# Nanobody changes against a fatty-acid binding protein

The binder covers a patch of helix, strand and loop residues on a cytosolic fatty-acid binding domain protein from swallowtail butterflies (Papilionidae). This surface mixes hydrophobic side chains with glycines and polar or charged groups.

Target sequence: MAFYGKVFAVEKDENYEAFVKSMGIPEDKQKNLLEYKPTQKIAKNGDEYTVTVGTKNGERVYNFKSGIEFASTIRDQPAKITVTVDGNKMTQVVKFDIGLTLTLKKEYTDDTLTEEISHNGWDGVARRFYKAQ

Starting nanobody sequence: EVQLVESGGGLVQAGGSLRLFCAASGFTLSGMLVAWLRQAPGKRREWVALIKYDGIIEYADSVKDRFTISRDNAKNTVSLQMNSLKPEDTAIYFCARYILFYGWLWGQGTQVTVSS

Here is the predicted structure of the unmutated complex.
Amino acid sequence: MAFYGKVFAVEKDENYEAFVKSMGIPEDKQKNLLEYKPTQKIAKNGDEYTVTVGTKNGERVYNFKSGIEFASTIRDQPAKITVTVDGNKMTQVVKFDIGLTLTLKKEYTDDTLTEEISHNGWDGVARRFYKAQ
Amino acid sequence: EVQLVESGGGLVQAGGSLRLFCAASGFTLSGMLVAWLRQAPGKRREWVALIKYDGIIEYADSVKDRFTISRDNAKNTVSLQMNSLKPEDTAIYFCARYILFYGWLWGQGTQVTVSS
């Protein structure tokens, strides 16, 4: 599929400020999350996937197999992550040990990525729209 | 202006009951991890009860079956019902909330004193 290996950058958001507020983060800390605009690249080698997330602070790399949970640490918070791949659609579930579960539903085209964001402490949905660079 | 304010502390005889309240201002408590902790004189601060993001409730063994944590989303409060109080329950009780990635935000605390 043509989206593998491409670097996608955030172009626009829907309801993202409401998502950030739903996390209960102090107002003076929310700016860092509101300004968070990563790039994403996904590569496939057999049944193993590699995600590269580009931030202003550098790159983070994750490896996974579809549907196989792995342990991670996100900003020093322990998490269990499962990514399920179905063609051009991917569902990422992030379970933190505090009972918070984030769900990211991703859909790729040749040159776009749409990411739908929800969690179990909020009844809303946010979206991030990415374009290939 | 984000605050947690505890109330309802006081002096009570052993075997009695007391209800503590935690009021939040500047944010909504629904969908948050909220906890009660206590610190007795000369002791480390210890966990008492908590409500996780998913609504799961946990208690320390020392207060299990005697204390009940609850959340009132309409009043934006969390409470701790304390029954069958013992002198060893004497402590300053703190309401706290966990902020993902940023740690705990604490209230000022309310004193509970249990006399024999």

All structures and effects on binding here are computed predictions, presumably reasonable but not measured. Each mutant is made from, and compared with, the best design so far, called the reference. CDR1, CDR2 and CDR3 are the nanobody's binding loops.

1. Is valine in place of the binder's Leu100 expected to increase affinity? No; little difference is expected, and the reference stays. This CDR3 side chain trades the target's Gln77 and Phe96 for its Ile98 and Leu100, while binder Tyr102 gains a hydrogen bond to the backbone of target Lys29. The gains and losses may cancel.

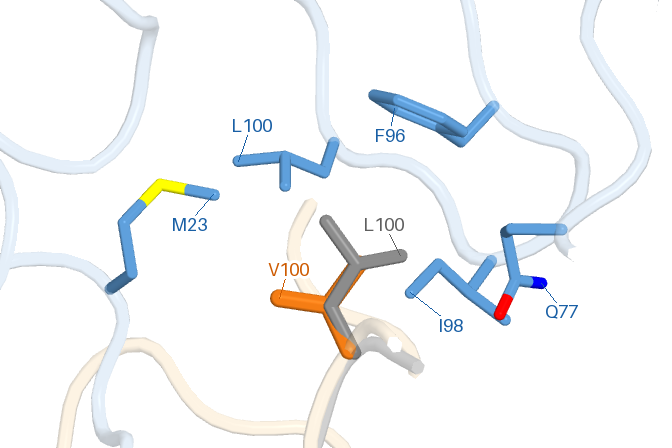
Valine in place of binder Leu100, with the old side chain gray, the new one orange, and target Met23, Gln77, Phe96, Ile98 and Leu100 blue. The close-ups each come from a single predicted structure, whose polar contacts are dashed; the text counts only contacts that most of the models share.

2. Could leucine in place of Asp54, with tryptophan in place of Phe101, boost the nanobody's binding? No, the pair is predicted to reduce it. In the reference, Asp54 in CDR2 touches target Gly99, and Phe101 in CDR3 nestles among target Ile74, Arg75, Gln77 and Phe96. The mutant cannot be placed reliably, so contacts cannot show which change is responsible.

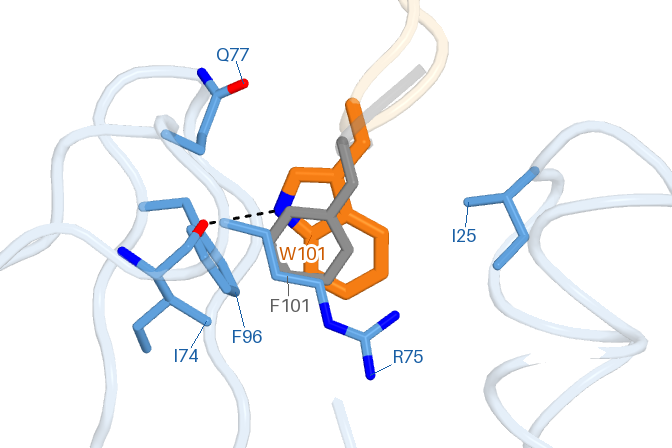
Tryptophan in place of binder Phe101, with target Ile25, Ile74, Arg75, Gln77 and Phe96.

3. Does phenylalanine in place of the binder's Leu33 represent an improvement? Yes, a predicted improvement, and this mutant becomes the reference. Both CDR1 side chains touch target Ile98, but the larger ring may cover that hydrophobic residue better. Binder Leu100 now reaches Ile98 too, and binder Lys52 gains a hydrogen bond to the backbone of target Asp97.

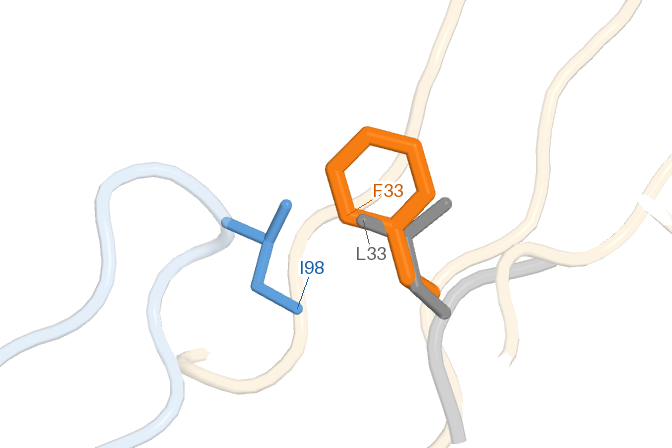
Phenylalanine in place of binder Leu33, with target Ile98.

4. Does leucine in place of the binder's Phe101 strengthen binding? No, modelled binding gets far weaker. Leucine keeps target Arg75 but loses Ile74, Gln77 and Phe96, and neighbouring binder Tyr102 shifts from target Ile25 to Pro26. Being hydrophobic seems insufficient here without the ring's size and shape.

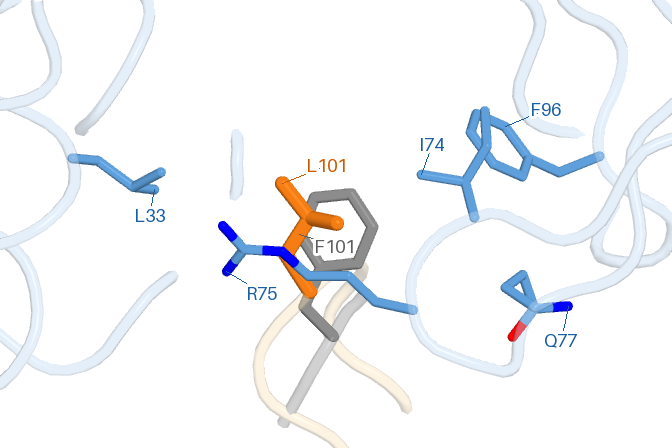
Leucine in place of binder Phe101, with target Leu33, Ile74, Arg75, Gln77 and Phe96.

5. How would arginine in place of Gly31 change the binder's engagement? It strengthens predicted engagement and is carried forward. Glycine at this CDR1 position has no lasting contact, whereas arginine lies against target Gly121 and Trp122 and forms a salt bridge with Asp123. Its length and positive charge probably suit this acidic spot. Binder Ile99 also picks up target Gly24.

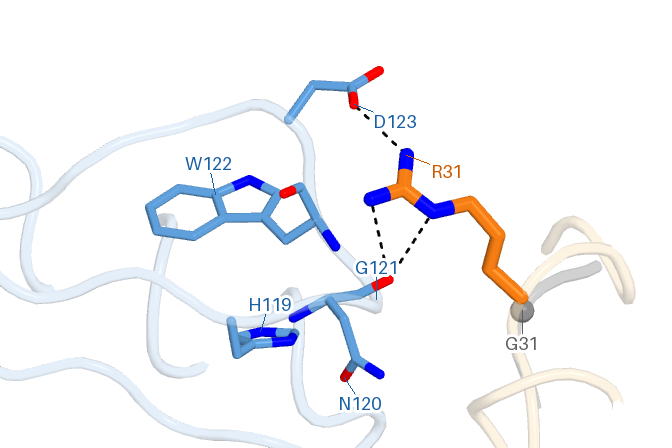
Arginine in place of binder Gly31, with the target stretch from His119 to Asp123.

6. If you tried phenylalanine in place of Tyr102 in the binder, what would you anticipate? A decline is predicted. Without its hydroxyl, this CDR3 ring still touches target Ile25 and Lys29, though binder Ile99 loses target Gly24. The ring's own contacts do not explain the decline.

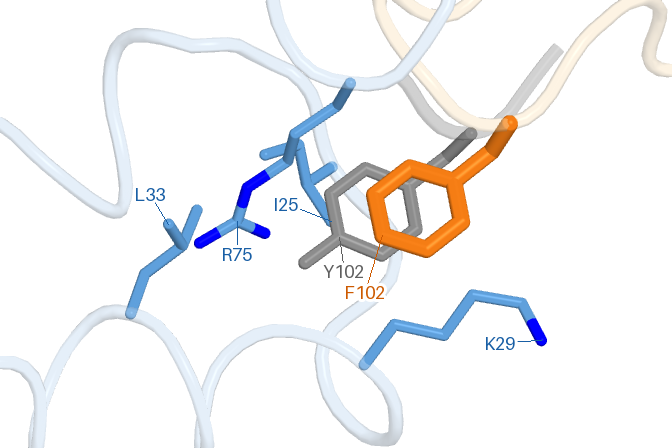
Phenylalanine in place of binder Tyr102, with target Ile25, Lys29, Leu33 and Arg75.

7. Are glutamate in place of Asp54 and leucine in place of Phe101 expected to increase the binder's affinity? No; a large decrease is expected. No dependable complex emerges to compare with the old contacts at target Gly99 and around Phe96. Leucine alone fares badly in mutant 4, making it the likely cause, while glutamate's share is unknown.

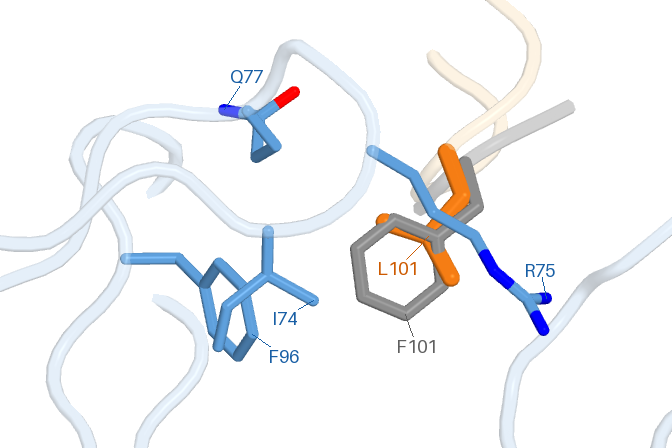
Leucine in place of binder Phe101, with target Ile74, Arg75, Gln77 and Phe96.

8. Could proline in place of Thr28, with asparagine in place of Asp54, boost the nanobody's binding? Yes, a boost is predicted, and both enter the reference. Position 28 in CDR1 has no persistent contact before or after, and position 54, now neutral, still touches target Gly99. Binder Phe27 gains target Ser22, binder Arg31 loses target Trp122, and binder Glu1 nears the similarly charged target Glu27. Proline may stiffen its loop, or removing a charge may help, but neither change is tested alone.

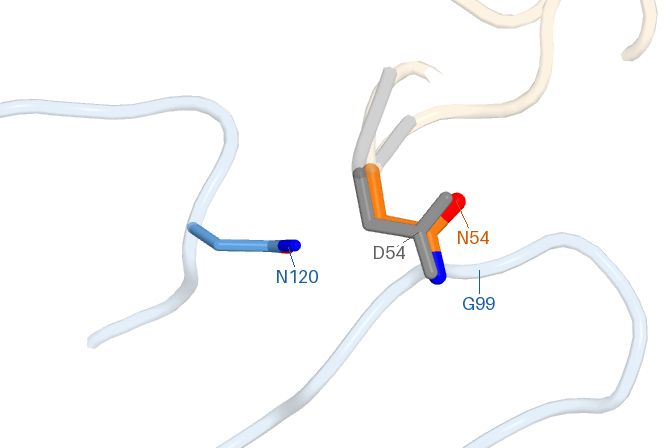
Asparagine in place of binder Asp54, with target Gly99 and Asn120.

9. Does tryptophan in place of the binder's Arg31 represent an improvement? No, it is a large computed regression. Tryptophan still touches target Gly121 but cannot form the salt bridge with Asp123, suggesting that charge matters more than bulk. Among other shifts, binder Phe27 leaves target Ser22, and binder Lys52 loses its hydrogen bond to target Asp97.

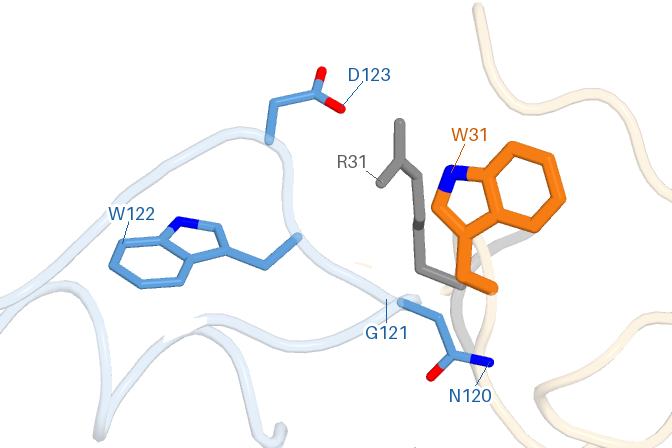
Tryptophan in place of binder Arg31, with target Asn120, Gly121, Trp122 and Asp123.

10. Does lysine in place of the binder's Phe101 strengthen binding? No, predicted binding gets much weaker. Lysine gives up target Ile74, Gln77 and Phe96 and sets a positive charge beside Arg75, which probably repels it. Binder Leu100 also parts from the target's Met23, Ile98 and Leu100.

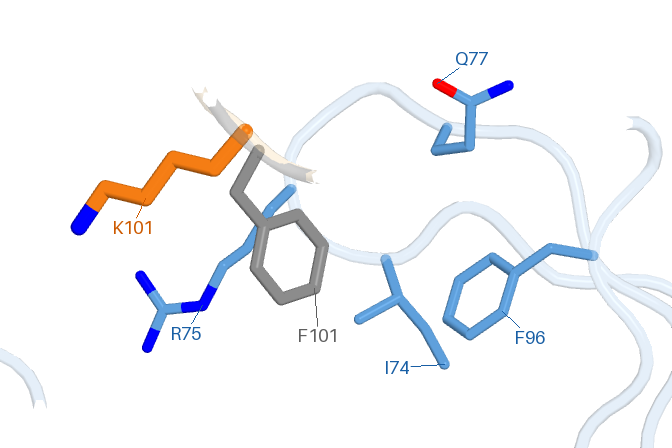
Lysine in place of binder Phe101, with target Ile74, Arg75, Gln77 and Phe96.

11. How would asparagine in place of Arg31 and proline in place of Tyr53 change the binder's engagement? They greatly weaken modelled engagement, leaving the binder's position uncertain. In the reference, Tyr53 in CDR2 lies along target Ile98, Gly99 and Leu100, with a backbone-to-backbone hydrogen bond to Ile98. Proline may disrupt that pairing, and neutral asparagine cannot keep the salt bridge to target Asp123. Either or both could be responsible.

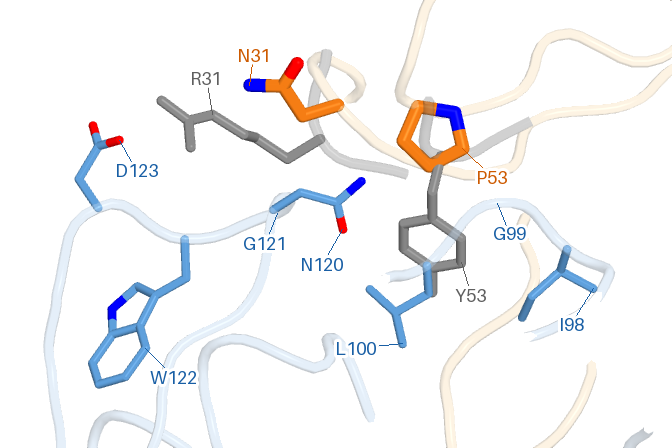
Proline in place of binder Tyr53 and asparagine in place of Arg31, laid onto the reference's pose, with target Ile98 to Leu100 and Asn120 to Asp123.

12. If you tried phenylalanine in place of Tyr102 in the present reference, what would you anticipate? Essentially no change is predicted, and tyrosine stays. The ring keeps target Ile25 and Lys29 but loses a hydrogen bond to the Lys29 backbone. The contacts do not explain why this costs less than in mutant 6.

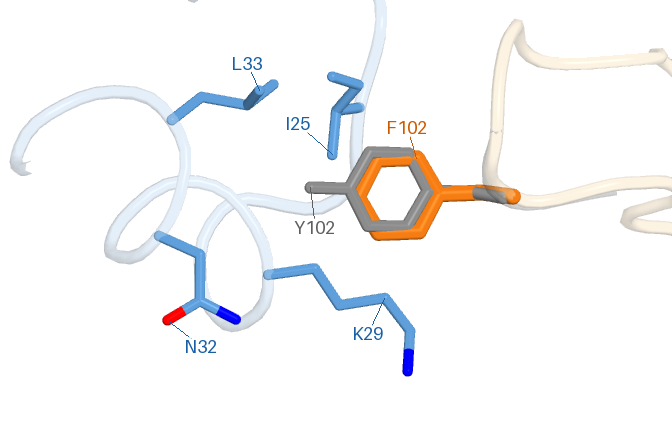
Phenylalanine in place of binder Tyr102, with target Ile25, Lys29, Asn32 and Leu33.

13. Is leucine in place of the binder's Phe33 expected to increase affinity? No; a large decrease is expected. Leucine still touches target Ile98, while binder Leu105 loses target Pro26 and binder Glu1 moves away from target Glu27. Together with mutant 3, this reversal suggests that the ring fills the space beside Ile98 better.

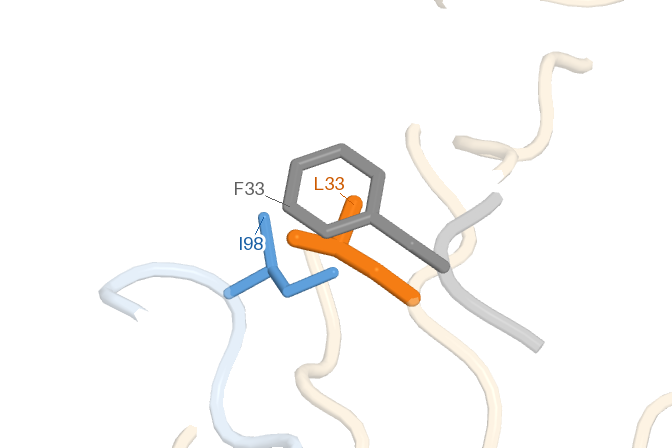
Leucine in place of binder Phe33, with target Ile98.

14. Could leucine in place of Phe27, with asparagine in place of Phe101, boost the nanobody's binding? No, computed binding falls. Position 27 in CDR1 lets go of target Ser22 and Gly24, and the small, polar Asn101 keeps only target Arg75. Both lost rings may contribute, but their effects cannot be separated.

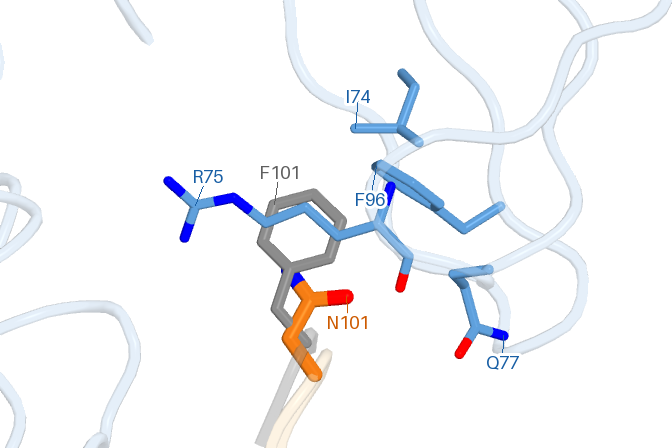
Asparagine in place of binder Phe101, with target Ile74, Arg75, Gln77 and Phe96.

15. Does isoleucine in place of the binder's Tyr98 represent an improvement? No, a severe regression is predicted. This CDR3 tyrosine hydrogen-bonds to target Gln77 and rests against target Ile98. Isoleucine lacks both the hydroxyl and the reach, which may explain the result, though the mutant yields no trustworthy structure of the complex.

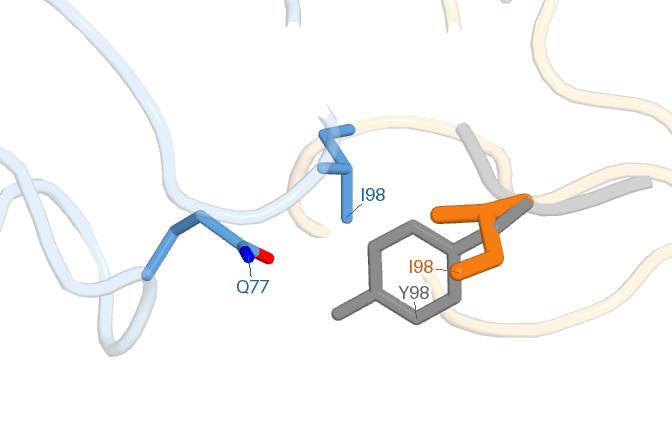
Isoleucine in place of binder Tyr98, with target Gln77 and Ile98.

The best design overall is mutant 8, which carries Pro28, Arg31, Phe33 and Asn54 and is predicted to bind far better than the starting nanobody.

Final sequence: EVQLVESGGGLVQAGGSLRLFCAASGFPLSRMFVAWLRQAPGKRREWVALIKYNGIIEYADSVKDRFTISRDNAKNTVSLQMNSLKPEDTAIYFCARYILFYGWLWGQGTQVTVSS

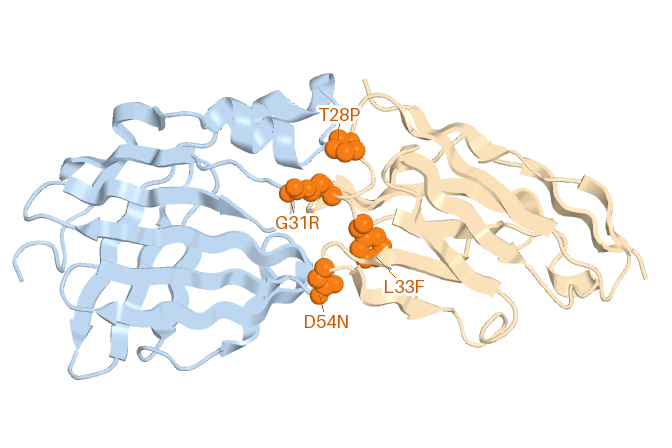
The final complex, with the target pale blue, the binder pale orange and the side chains that differ from the start as orange spheres.

The predictions favor a binder that surrounds target Ile98 with aromatic rings, supplied by Phe33, Tyr53 and Tyr98, the last also hydrogen-bonding to target Gln77. They favor phenylalanine at binder position 101, against target Ile74, Arg75, Gln77 and Phe96, and a long, positive side chain at position 31 to meet target Asp123. Binder Pro28 and Asn54 are supported only as a pair, and the evidence for Phe27 and Tyr53 also comes from paired changes. Binder position 100 tolerates valine, while tyrosine is the safer choice at 102.

In the binder, the predictions argue against leucine at 33, isoleucine at 98, tryptophan at 31, and giving up the ring at 101, whether for a smaller hydrophobic group or for a positive charge beside target Arg75.